The C6 domain-containing protein of Steinernema poses a problem of mixed chemistry. The site is built from strands and loops in which hydrophobic side chains lie among acidic and basic ones, so a binder has to cover nonpolar surface while accommodating charges and backbone polar groups. The binder here is a nanobody. All structures and effects on binding are computed estimates, untested by experiment.

Target sequence: MFLAPALLLLLFSKTGFGCIATKNTPGPVAPTKCNQCGDNIRKHETPEDGVPRKAIERDERRQGADGCNRRVIGCDGVPNAQDLFLQWNLMEAGTTRVEGQFDRVDQELECDAQGRWTILREKEKIPITDVECMSV

Starting nanobody: QVQLVESGGGLVQAGGSLRLSCAASGFTLSDYFSAWYRQAPGKEREWVAAIFGSGGVTKYADSVKGRFTISRDNAKNTVYLQMNSLKPEDTAVYYCYVAYDFGYWGQGTQVTVSA

Backbone model:
């Protein structure tokens, strides 16, 4: 038994409503690069001169519902850690730290309209170029 | 307003001692990562000493280990750097850093060690 190709039923309904206030999409904005962020965060993973750096264990990307990229960067604490944090832009863009929780730390980053990875701070999105993890 | 103010720098002969203070205002030091950095003329800023977490774990650059001691007094909201057996190569501006919020730096205090 064959289903007829009744899928061809085309509804040609052409109605114009010249009186509708059209919903303009917002005017063209400059092309956004929020889906064009690369691997452009330098990871400082080598202990040097007593600085207790660790490897970055997590670096994962996803696309947000808005079409803009997200990235999660994280690391694990040393055994019996007494501190653990991520530090951004060689100390120029603050830290990510969870008080009292030193087994892991993660930070979500957003790709901005200029194609830069950013962290949202209370007042602004801060472009990120460098990361390090410290644990003791 | 959040502020870090260093003090205790000055001129000292080689072999001498100084104690630097970093007084925090506008927030409580608590157990935030705190560190001393230094910068000599024409050089990049370099790490000197740090104190971590509530346990007060300390770490030092190899060049100062055994001579310098970092400490934190939360009752006085202050981080200290005790510098002993000073050498001319310790001459620099010393900066305090505390990893509160965005990270804060003091304005620096000059340490000059004469031969």
């Amino acid at each position: 038994m064959f289903l007829a190709p009744a899928l061809l039923l085309l509804l040609f309904s052409k109605t114009g409503f010249g009186c509708i206030a059209t919903k303009n999409t917002p005017g063209p904005v400059a092309p956004t690069k929020c889906n064009q962020c690369g691997d452009n965060i330098r990871k400082h993973e080598t202990p040097e001169d007593g600085v207790p750096r660790k490897a970055i264990e997590r670096d994962e990307r996803r696309q947000g519902a808005d079409g803009c990229n997200r990235r999660v960067i994280g690391c694990d604490g040393v055994p019996n850690a007494q501190d653990l944090f991520l530090q951004w832009n060689l100390m120029e863009a603050g830290t990510t730290r969870v008080e009292g929780q030193f087994d892991r730390v993660d930070q979500e980053l957003e790709c901005d309209a200029q194609g830069r990875w950013t962290i949202l701070r209370e007042k602004e999105k801060i472009p990120i170029t460098d990361v390090e993890c410290m644990s003791v | 307003q959040v502020q870090l103010v260093e003090s205790g720098g000055g001129l000292v002969q080689a072999g001498g001692s100084l104690r630097l203070s970093c007084a925090a205002s506008g927030f409580t030091l608590s157990d935030y990562f705190s560190a001393w950095y230094r910068q000599a003329p024409g050089k990049e800023r370099e790490w000197v000493a740090a104190i971590f977490g509530s346990g007060g774990v300390t770490k030092y650059a190899d060049s100062v280990k055994g001579r310098f001691t970092i400490s934190r007094d939360n009752a006085k909201n202050t981080v200290y750097l005790q510098m002993n057996s000073l050498k001319p190569e310790d001459t620099a501006v010393y900066y305090c850093y505390v990893a509160y919020d965005f990270g804060y730096w003091g304005q620096g205090t000059q340490v000059t060690v004469s031969a």

Numbering runs sequentially along each chain, without an antibody scheme. At the start, the nanobody's F33 in CDR1 and F52 in CDR2 meet target F85, while its Y37, Y97 and W105 gather around target M91. Each mutant is made from, and compared with, the best design so far, called the template.

## D31G and F33M

What happens when CDR1 gives up a charge and a ring through D31G and F33M?

Predicted affinity rises, and this mutant becomes the template. D31 forms a salt bridge with target R97 but sits near the like-charged E99; glycine removes both interactions. M33 still rests against target F85, while binder Y32 gains contact with target R97 and binder Y97 hydrogen-bonds to target Q87. Less repulsion or more adaptable packing may help, but the mutations' effects cannot be separated.

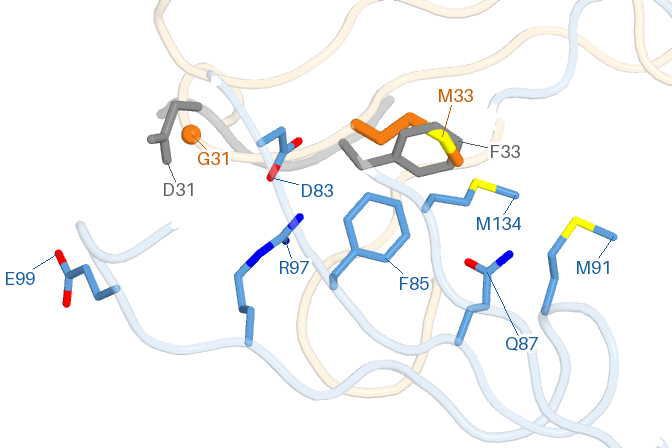
D31G and F33M near target F85, R97 and E99, with old side chains gray, new ones orange and target residues blue. Dashes in these pictures mark polar contacts in a single prediction; the text counts only contacts that most of the models share.

## F52W and D101L

How does the design respond to F52W in CDR2 with D101L in CDR3?

It ranks far lower, with no reliable binding pose. In the template, F52 nestles among target P52, D83, F85 and V136, and the D101 backbone bonds to target T95. Tryptophan may be too bulky for that space, though the leucine could also contribute.

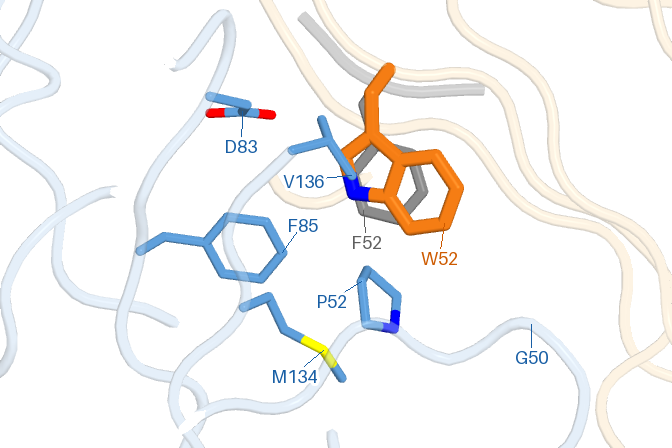
F52W among target P52, D83, F85 and V136.

## F52V and F102H

What about a smaller side chain, F52V, together with F102H in CDR3?

The pair is predicted to be very harmful, and the nanobody cannot be placed with confidence. Valine probably cannot span the surface that F52 covers, while histidine makes the ring facing target R121 and E122 more polar. Either could matter.

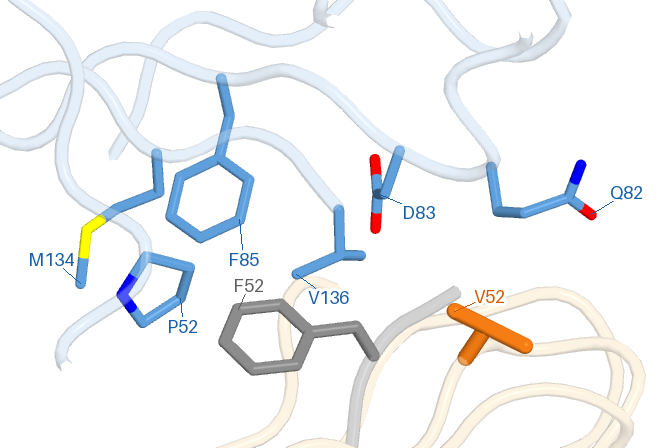
F52V beside target P52, D83, F85 and V136.

## Y100H

Does exchanging one ring for another in CDR3, Y100H, matter?

It is predicted to be helpful and is carried forward. Y100 only grazes target T95, whereas H100 makes backbone hydrogen bonds with it, although binder F102 loses its bond to target G94. Framework W47 also gains contact with target P52. The smaller ring may let the loop's main chain settle against the target strand.

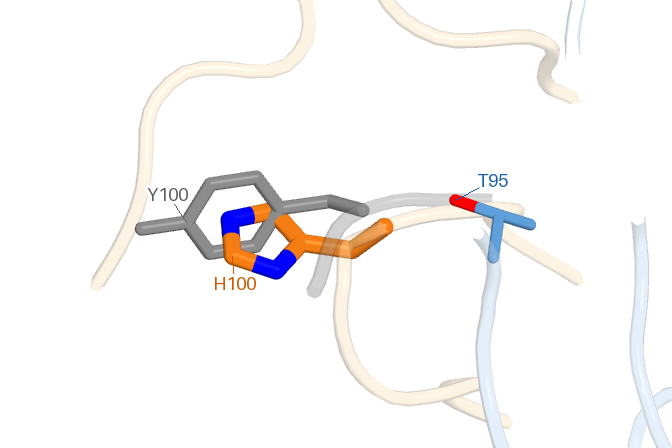
Y100H next to target T95.

## H100T and D101I

What follows from placing two branched residues in CDR3, H100T and D101I?

The mutant ranks higher and becomes the template. Both positions keep their backbone bonds to target T95, and binder A99 adds another. I101 also lies against target R121 and hydrogen-bonds to it through the backbone. Both residues are beta-branched and favor extended conformations, which may suit pairing with a strand.

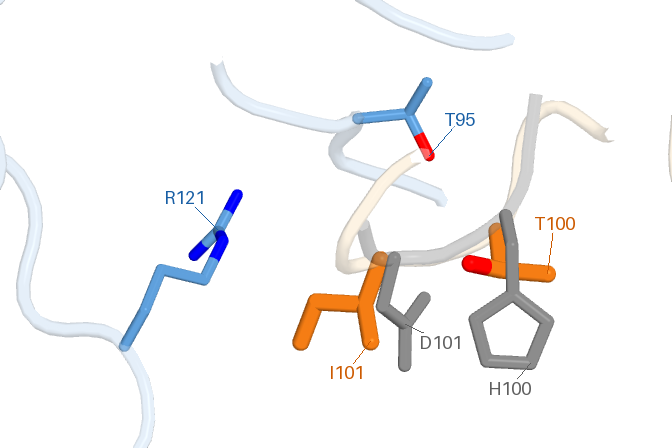
H100T and D101I with target T95 and R121.

## I101E and F102R

How do neighboring opposite charges, I101E and F102R, fare?

They are predicted to be harmless but bring no gain, so the template stays. E101 keeps the backbone bonds while losing the packing against target R121. R102 replaces aromatic packing with a salt bridge to target E122, which may offset the losses.

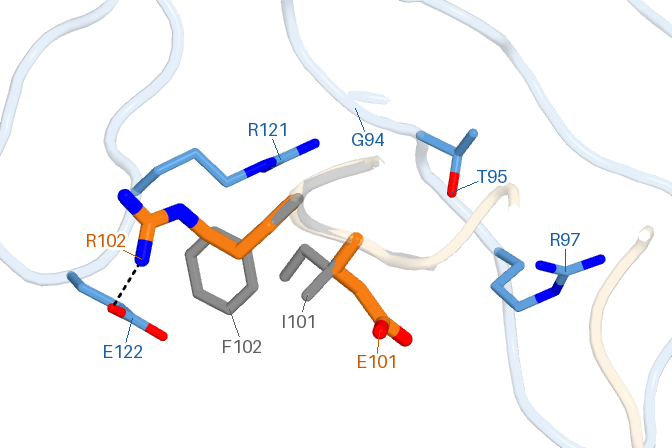
I101E and F102R near target T95, R121 and E122.

## G53M and T100I

What is the effect of G53M in CDR2 combined with T100I?

Predicted affinity falls sharply, and no dependable pose emerges. The template's G53 backbone hydrogen-bonds to target D83, a close approach that a side chain might obstruct. Isoleucine might also disturb the pairing with target T95, so the cause remains uncertain.

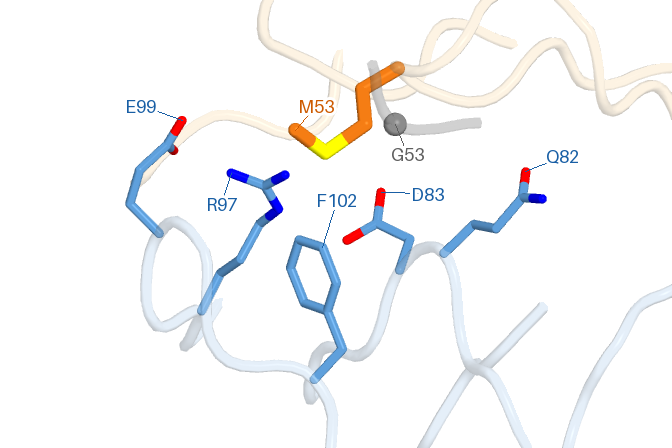
G53M beside target Q82, D83 and R97.

## Y32F

Does removing a CDR1 hydroxyl through Y32F change anything?

The ranking is about the same, and the template keeps tyrosine. Either ring lies against target R97, suggesting that the aromatic face supplies this contact and the hydroxyl adds little.

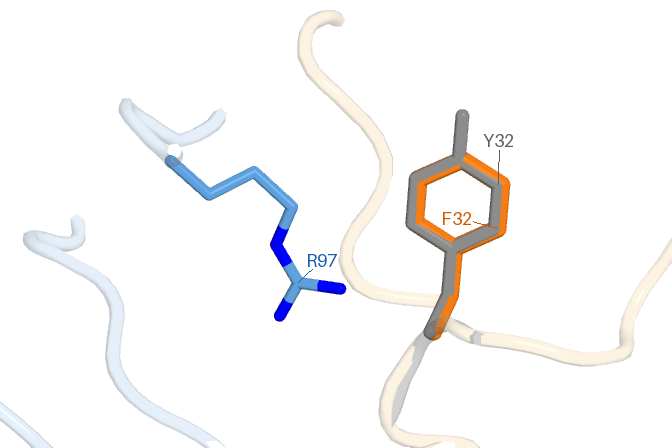
Y32F against target R97.

## F52L

What does the aliphatic replacement F52L do on its own?

It is computed to be strongly unfavorable. Leucine touches target Q82 and V136 but loses P52, D83 and F85. Backbone bonds from binder G53 to target D83, and from binder A99 and T100 to target T95, are also lost. This single mutation suggests that the flat phenyl ring helps seat both CDR2 and CDR3.

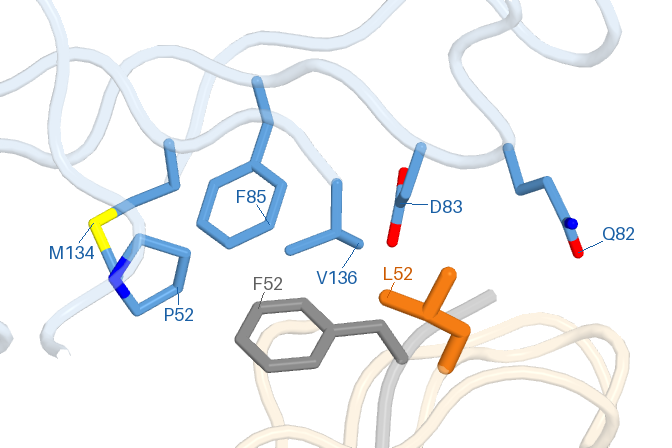
F52L among target P52, Q82, D83, F85 and V136.

## K59Q and A99D

How does the interface take K59Q in CDR2 with A99D in CDR3?

The mutant ranks far lower and lacks a trustworthy pose. K59 only brushes target G50 and V136, but A99 sits against target F85 and makes backbone bonds to T95 and R97. Burying a carboxylate there is the likelier problem, although A99D is not tested alone.

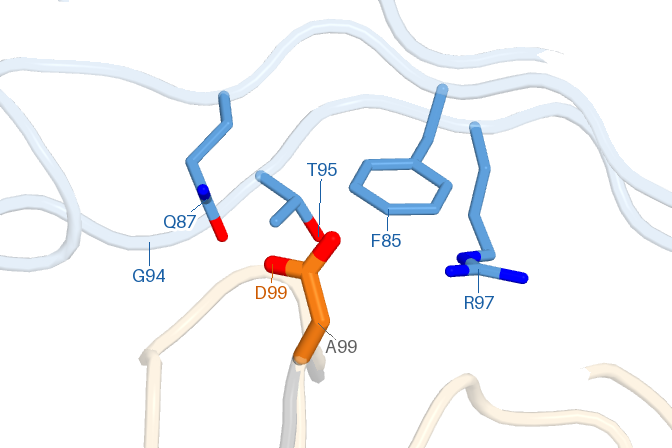
A99D, laid onto the template's pose, near target F85, T95 and R97.

## I101Q

What results from the polar substitution I101Q?

Predicted affinity holds about level, and isoleucine stays. Glutamine loses the packing against target R121 but preserves the backbone bonds to T95 and R121. As with glutamate earlier, the main chain seems to do most of the work here.

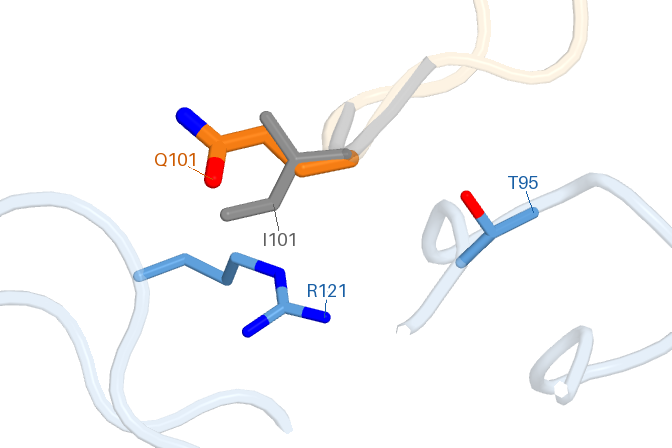
I101Q with target T95 and R121.

## A99P and F102E

Where do A99P and F102E, both in CDR3, leave the design?

Predicted affinity drops steeply, and the pose shifts. Proline still touches target F85 but loses the backbone bond to R97, plausibly because it lacks an amide hydrogen. E102 trades packing for a negative charge beside target E122. Binder T100 also loses its main-chain pairing with target T95, and binder V57 leaves target Q82 and V136. Either mutation could be responsible.

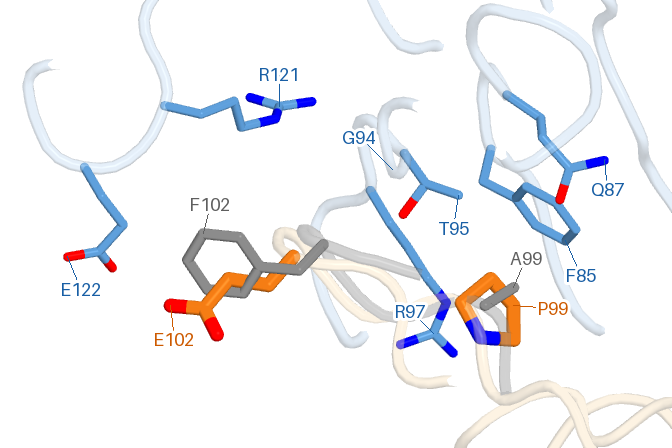
A99P and F102E near target F85, T95, R97 and E122.

## V57R

What happens when V57R puts a long, charged side chain in CDR2?

It is predicted to be harmless, without displacing the template. Arginine contacts target Q82 and V136 as valine does, perhaps through its aliphatic stem. New contacts from binder W47 to target M134 and binder K59 to target P52 bring no clear benefit.

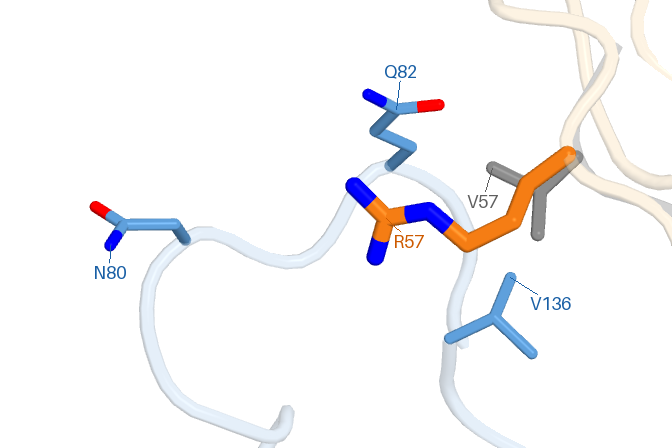
V57R beside target N80, Q82 and V136.

## G53F and G55T

How does CDR2 respond when G53F and G55T replace two glycines?

The combination is computed to be highly unfavorable. F53 reaches the target's own F102 and T55 meets target Q82, but the backbone bond to target D83 disappears, as does that between binder I101 and target R121. The added packing apparently cannot make up for a disturbed loop fit.

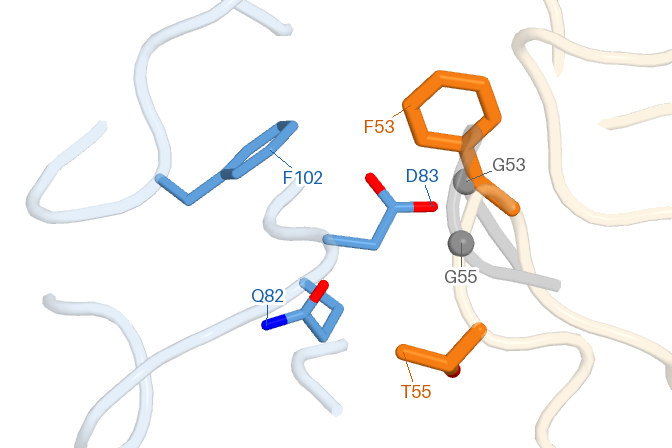
G53F and G55T with target Q82, D83 and F102.

## K59S and T100R

What comes of moving a positive charge between loops with K59S and T100R?

This mutant ranks far lower. S59 gains a hydrogen bond to the backbone of target G50, and R100 keeps its bonds to target T95. However, binder A99 loses its packing with target F85 and its bond to T95, and binder W105 loses a hydrogen bond to target M91. Arginine may unsettle CDR3, though serine cannot be excluded.

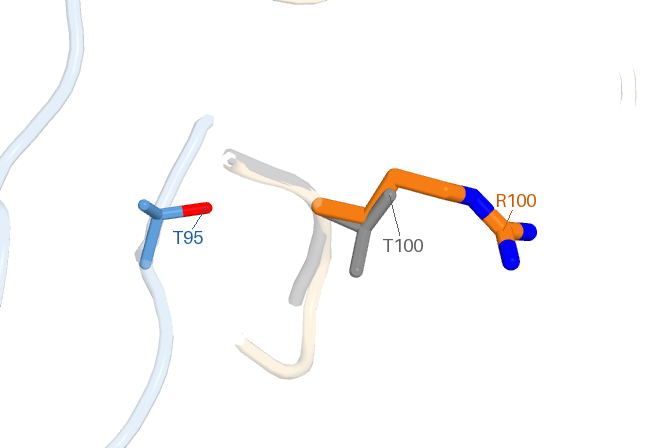
T100R next to target T95.

## What the target wants

The best design carries D31G, F33M, Y100T and D101I, and ranks far higher than the start.

Its sequence: QVQLVESGGGLVQAGGSLRLSCAASGFTLSGYMSAWYRQAPGKEREWVAAIFGSGGVTKYADSVKGRFTISRDNAKNTVYLQMNSLKPEDTAVYYCYVATIFGYWGQGTQVTVSA

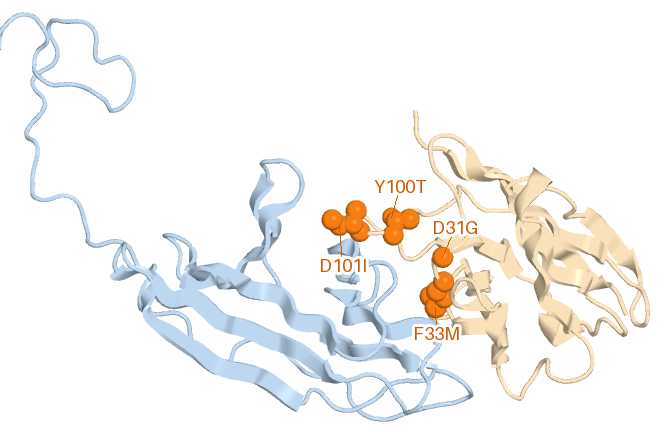
The final complex, with the target pale blue, the binder pale orange and side chains that differ from the start as orange spheres.

The predictions favor phenylalanine at binder position 52, covering target P52, F85 and V136, with glycine at 53 bonding to target D83. In CDR3 they favor a backbone paired with target T95, with a small alanine at 99 and threonine at 100. Binder M33 and A99 contact target F85, and an aromatic ring at 32 meets target R97. Binder Y37, Y97 and W105 surround target M91, though they are never varied.

Binder positions 57 and 101 tolerate polar side chains, and 102 accepts phenylalanine or, alongside E101, arginine. The clearest change to avoid is replacing F52. On the evidence of paired mutations only, the predictions also disfavor bulk at 53, aspartate or proline at 99, isoleucine or arginine at 100, and an acid at 102 facing target E122.